# Tuning a nanobody against the PRC barrel of RimM

The target is the PRC barrel domain of the ribosome maturation factor RimM from Campylobacter concisus. The site combines a short helix, carrying an exposed phenylalanine, with neighbouring strands and loops that mix acidic and aliphatic side chains.

Target sequence: KDEFFQFDIIGLKVVENGEILGIVEDIQDNFANSLLYIKTDEVLIAAGKPKNFYIPYLERFIESVNLDSGEILVKGARDI

Starting nanobody: QVQLQQSGGGLVQAGGSLRLSCAASGRTEDILVYGWFRQAPGKEREFVGGISWRGGRTTYADSVRGRFTISRDDAKATVYLQMNSLKPEDTAVYYCATKARDVDGGGSSVEFIWGQGTQVTVSS

All structures and binding outcomes here come from computation rather than experiment. Numbering is sequential along each chain and follows no antibody scheme.

In the starting model, binder Val33, Phe37, Phe47 and Lys99 gather around target Phe7. CDR2 meets target Gln6, Asp26 and Tyr37, while Arg101 in CDR3 pairs with target Glu25.

## Round 1: L32G+S108W

If the binder undergoes L32G+S108W, its complex with the target is predicted to form far less readily. Leu32 in CDR1 originally rests against target Ile10, and Ser108 in CDR3 grazes target Lys13, Ile23 and Asp41. The variant cannot be placed reliably, so there are no new contacts to read. Lost hydrophobic packing, a bulky indole or both could be responsible. The starting design stays.

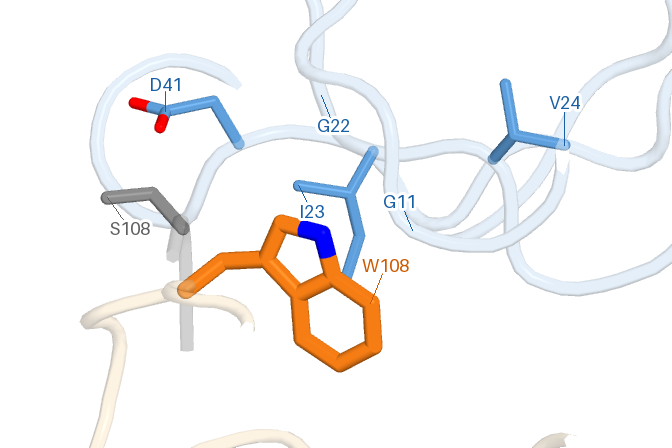
S108W laid onto the earlier design's pose, with the old side chain gray, the new one orange and target residues, including Gly22, Ile23 and Asp41, blue. In every panel, a dashed line is a polar contact in that particular model; the discussion ignores those that don't recur across predictions.

## Round 2: S108N

When it comes to S108N, predicted binding stays about where it was. The longer amide reaches target Ile20 and hydrogen-bonds to target Asp41, where serine made only glancing contact. Burying a polar group costs hydration, which may cancel the benefit. Ser108 is retained.

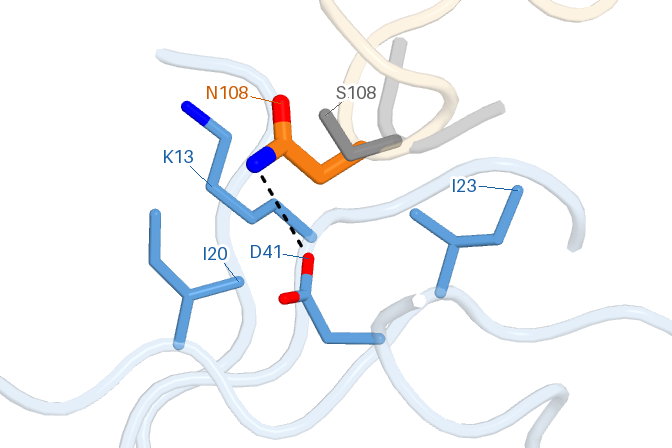
S108N beside target Lys13, Ile20, Ile23 and Asp41.

## Round 3: R54K

Swap in R54K and the nanobody is expected to bind much like the best design so far. Lysine at this CDR2 position still lies against target Asp26 and Tyr37, but lacks arginine's hydrogen bond to the tyrosine. Nearby, binder Gly55 gains a backbone hydrogen bond to Asp26, and binder Arg57 leaves target Asp26 and Ile27 for a salt bridge with target Asp29. The exchanges appear to balance, and Arg54 stays.

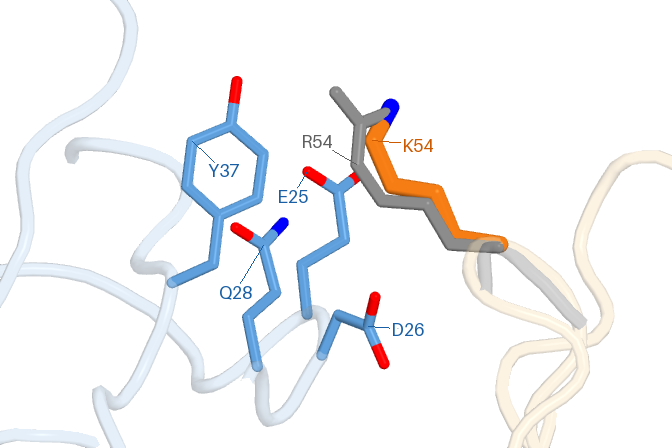
R54K with target Glu25, Asp26, Gln28 and Tyr37.

## Round 4: G35Y+R57E

Following G35Y+R57E, the binder is predicted to hold the target far less tightly. Tyr35 in CDR1 meets target Phe7 and hydrogen-bonds to its backbone, where glycine hardly reached. However, framework Phe37 and Phe47 both lose that ring, as though crowded out. In CDR2, Glu57 gives up arginine's contacts, including the salt bridge to target Asp26, and puts a negative charge near target Asp29. Either change could do the damage, and both are discarded.

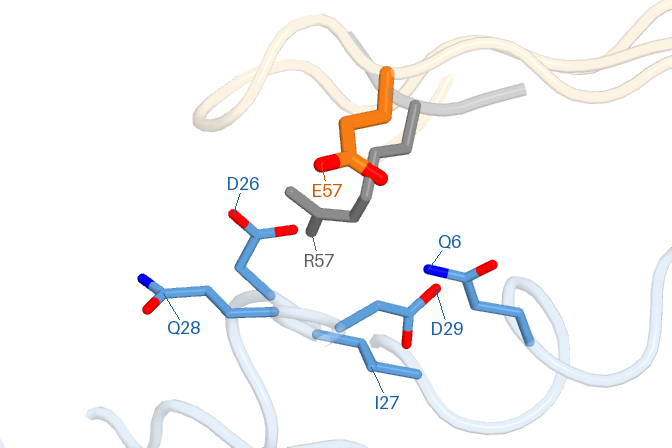
R57E with target Gln6, Asp26, Ile27, Gln28 and Asp29.

## Round 5: F112W

Judged against the best design so far, F112W confers diminished binding in the model. The larger CDR3 ring presses on target Phe7, which phenylalanine only brushed. Meanwhile binder Arg54 trades its hydrogen bond to target Tyr37 for a salt bridge with target Asp26, and binder Gly55 also bonds to that aspartate. These contacts do not explain the loss. Phe112 stays.

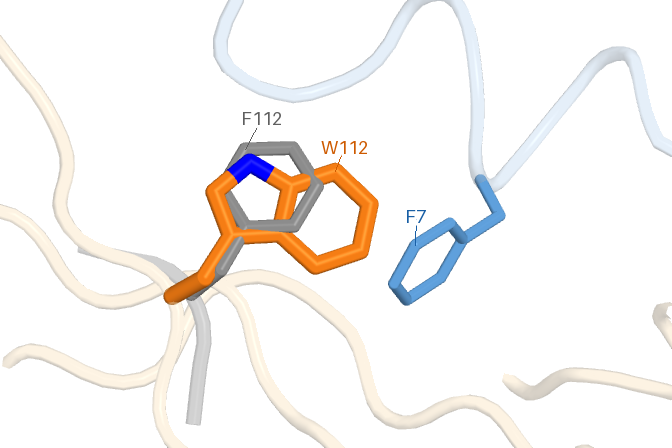
F112W next to target Phe7.

## Round 6: Y34M

Variant Y34M, modelled against the target, shows a gain in affinity. Neither side chain at this CDR1 position has much contact with target Phe7. The new interactions lie elsewhere: binder Leu32 and Arg54 settle against target Glu25, and binder Ser52 hydrogen-bonds to target Asp26. The effect is probably indirect, with removal of the aromatic ring letting the loops seat differently. Met34 is carried forward.

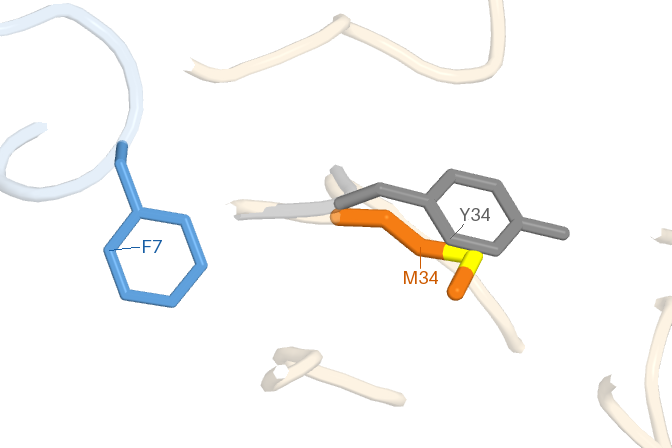
Y34M and target Phe7.

## Round 7: R54P+G107W

If the binder takes on R54P+G107W, the complex is expected to form less readily. By now binder Arg54 lies across target Glu25, Asp26 and Tyr37 and forms a salt bridge with Asp26. Proline keeps only some packing against the aspartate. Binder Ser52 and Gly55 also lose their bonds to it, and binder Thr59 leaves target Gln6. In CDR3, Trp107 merely skims target Asp41, much as glycine skimmed target Ile23. The contacts point toward the proline, though the pair does not isolate it. Neither mutation is kept.

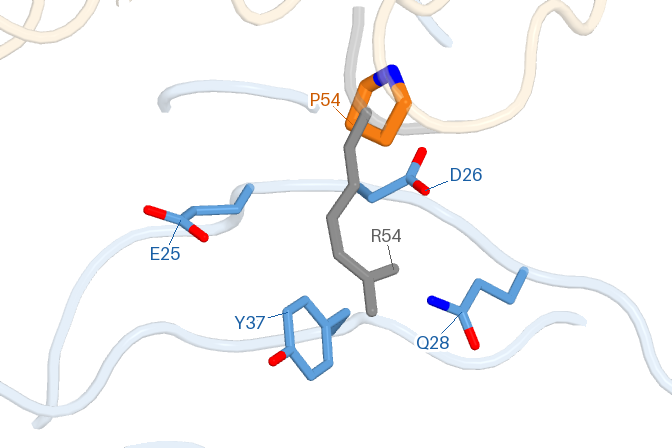
R54P beside target Glu25, Asp26, Gln28 and Tyr37.

## Round 8: G55S+R57S

Now, with G55S+R57S, computed binding gets better. Binder Gly55 could offer target Asp26 only its backbone, whereas Ser55 brings a hydroxyl for that hydrogen bond. Binder Ser57 surrenders arginine's salt bridge with target Asp29, but keeps the backbone bond to target Gln6 and adds a side-chain bond there. Short polar groups may suit this close approach of CDR2, having little flexibility to lose on binding. Both mutations join Met34, with their separate contributions unknown.

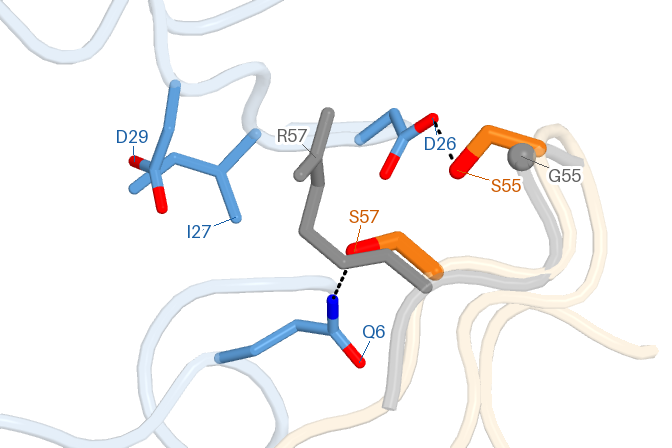
G55S+R57S with target Gln6, Asp26, Ile27 and Asp29.

## Round 9: M34I

Swap in M34I and the nanobody ends up with about the same predicted affinity. Isoleucine, like methionine, scarcely reaches target Phe7. That fits the idea that the earlier gain came from replacing tyrosine with a smaller hydrophobic residue, with no special need for sulfur. Met34 remains.

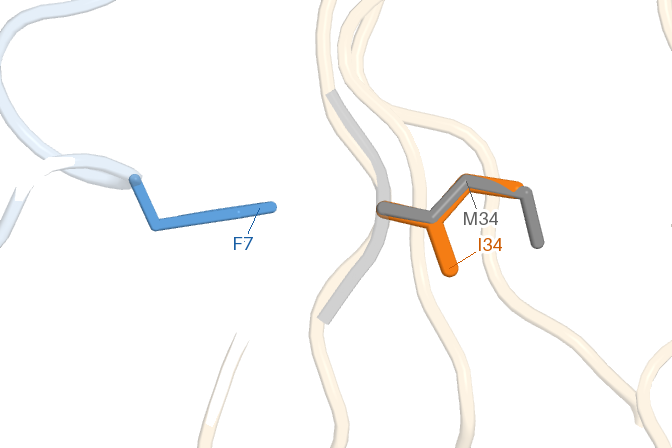
M34I and target Phe7.

## Round 10: G107R

Following G107R, the binder is predicted to grip the target more tightly. Glycine had no lasting contact here. Arginine extends along target Ile20, Asp41 and Val43, forms a salt bridge with Asp41 and makes a backbone hydrogen bond to target Lys13. Neighbouring binder Ser108 now nestles against target Gly22 and Ile23. A long aliphatic stem with a positive tip seems well matched to an acid among hydrophobic residues. Arg107 is carried forward.

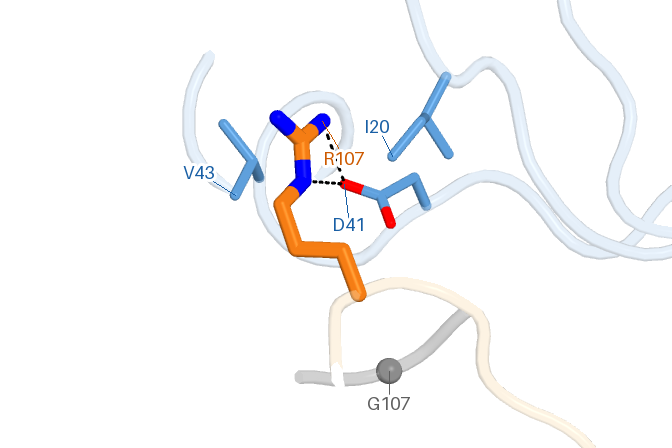
G107R with target Ile20, Asp41 and Val43, the old binder laid onto the new pose.

## Round 11: S52K

Compared with the best design so far, S52K confers greatly diminished predicted binding. Ser52 in CDR2 hydrogen-bonds to target Gln6 and Asp26. Lysine contacts both, reaches target Ile10, forms a salt bridge with Asp26 and bonds to the backbone of target Ile27. Yet binder Ser55 loses its bond to Asp26, Ser57 its side-chain bond to Gln6, and Thr59 its packing there. The long chain probably disrupts a network worth more than the added charge pair. Ser52 stays.

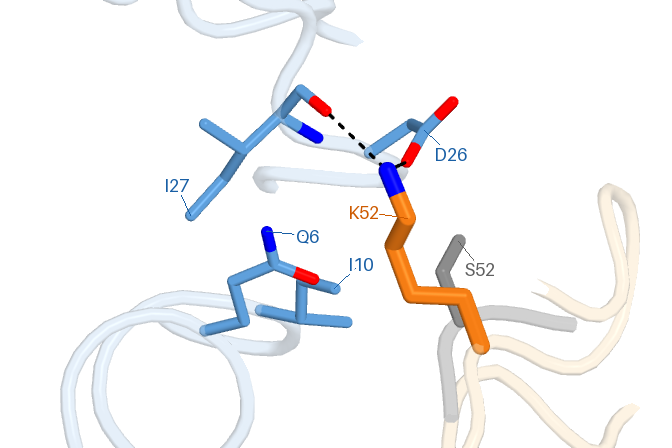
S52K among target Gln6, Ile10, Asp26 and Ile27.

## Round 12: I51V

Variant I51V shows essentially no change in computed affinity. This CDR2 residue makes only marginal contact with target Gln6 in either form, so trimming a carbon seems to matter little at the interface. Ile51 is retained.

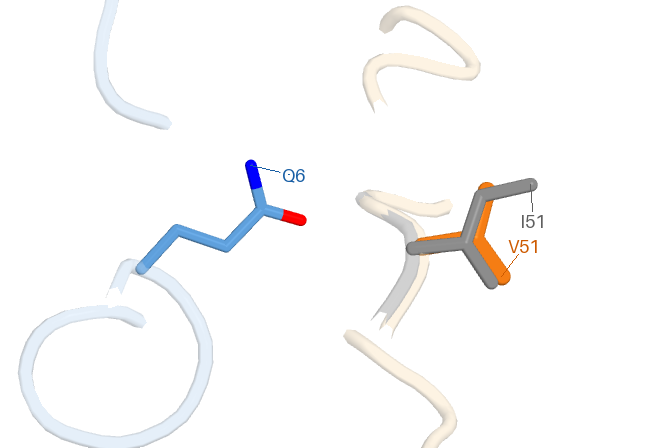
I51V near target Gln6.

## Round 13: R54P+R101D

If the binder undergoes R54P+R101D, the modelled complex forms less readily. Proline again removes the salt bridge to target Asp26 and the packing against target Glu25 and Tyr37. In CDR3, Asp101 replaces arginine's pairing with Glu25 by a salt bridge to target Lys39 and contact with target Ile23. Binder Leu32 regains target Ile10, but binder Arg107 slips from target Lys13 and Ile20, and binder Ser108 from target Gly22. With both loops disturbed, the blame cannot be divided, and the pair is dropped.

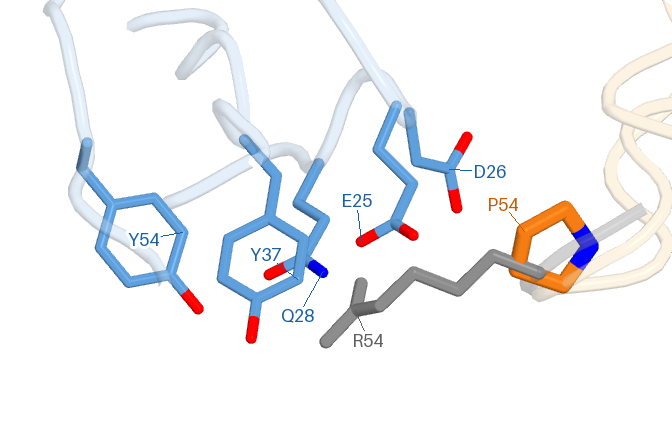
R54P with target Glu25, Asp26, Gln28, Tyr37 and Tyr54.

## Round 14: S108L

When it comes to S108L, predicted binding gets worse. Binder Ser108 by this stage sits against target Gly22 and Ile23 and hydrogen-bonds to target Asp41. Leucine touches all of these and target Ile20, but cannot make the hydrogen bond. Binder Arg107 also loses its bond to target Lys13 and its packing against Ile20 and Asp41, suggesting that the neighbours compete for one surface. The serine stays.

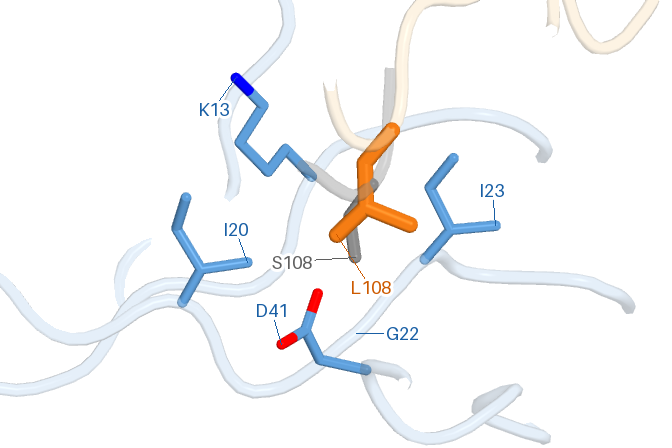
S108L with target Lys13, Ile20, Gly22, Ile23 and Asp41.

## Round 15: S109T

Swap in S109T and the nanobody is expected to bind about as well as the best design so far. Serine at this CDR3 position brushes target Ile23, and threonine adds only a light touch on target Lys13. The extra methyl apparently finds little to do, and it is not kept.

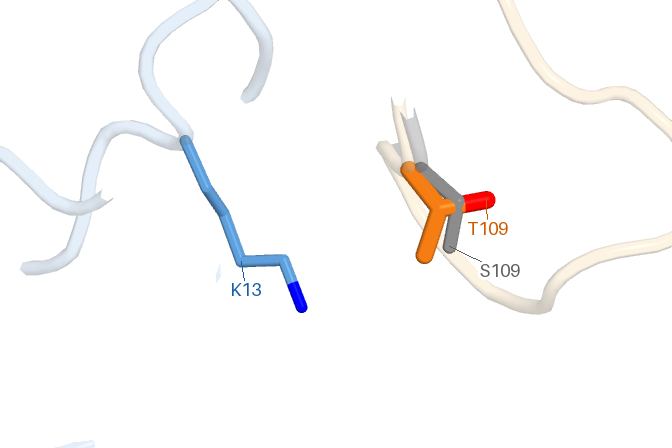
S109T near target Lys13.

## Round 16: S108T

Following S108T, the binder is predicted to bind less tightly. Threonine retains a hydroxyl, yet loses serine's steady contacts with target Gly22, Ile23 and Asp41. Binder Arg107 suffers the same losses as it did beside leucine. Even a methyl branch may be too much for this stretch of CDR3 once Arg107 is seated. Ser108 remains.

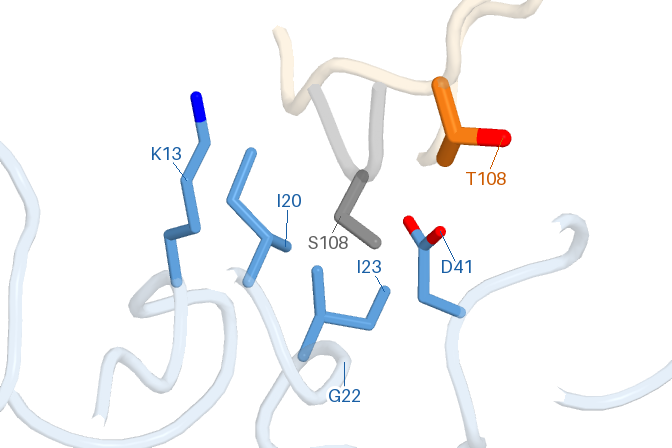
S108T with target Lys13, Ile20, Gly22, Ile23 and Asp41.

## The resulting design

The best design overall is the one from round 10, carrying Y34M+G55S+R57S+G107R. It is predicted to bind far better than the starting nanobody, and its interface is modelled with confidence.

Final sequence: QVQLQQSGGGLVQAGGSLRLSCAASGRTEDILVMGWFRQAPGKEREFVGGISWRSGSTTYADSVRGRFTISRDDAKATVYLQMNSLKPEDTAVYYCATKARDVDGGRSSVEFIWGQGTQVTVSS

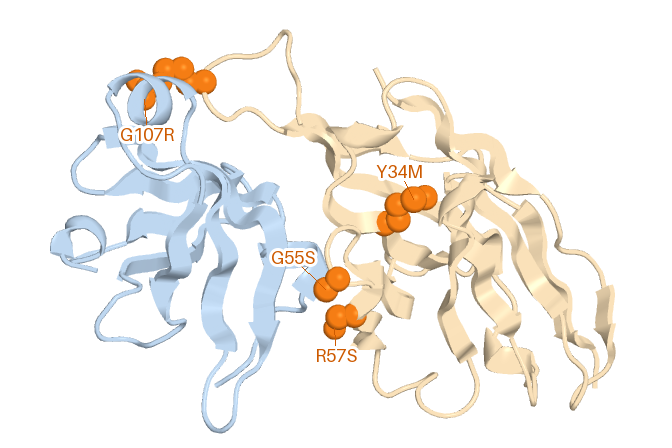
The whole final complex, with the target pale blue, the binder pale orange and side chains that differ from the start as orange spheres.

## What this target wants from a binder

The predictions favor a hydrophobic cradle for target Phe7, built from binder Val33, Phe37, Phe47 and Phe112, with binder Lys99 bonding to the target backbone at Phe7, Asp8 and Ile10. Extra bulk here fares poorly, as with Trp112 or the pair containing Tyr35. At binder position 34, methionine or isoleucine is preferred to tyrosine.

Around target Gln6 and Asp26, the models favor serines at binder positions 52, 55 and 57, the last two tested only together. A long positive side chain suits binder position 54, while Arg101 pairs with target Glu25. Lysine at 52 is best avoided, and binder Pro54, Glu57 and Asp101 are suspect, although each appears only in a double mutant.

At the patch formed by target Ile20, Asp41 and Val43, the predictions favor binder Arg107 with a small serine at 108. Asparagine at 108 is neutral before the arginine arrives, but leucine and threonine both weaken predicted binding beside it. Across this site, a new contact tends to disappoint when it costs the neighbouring residues theirs.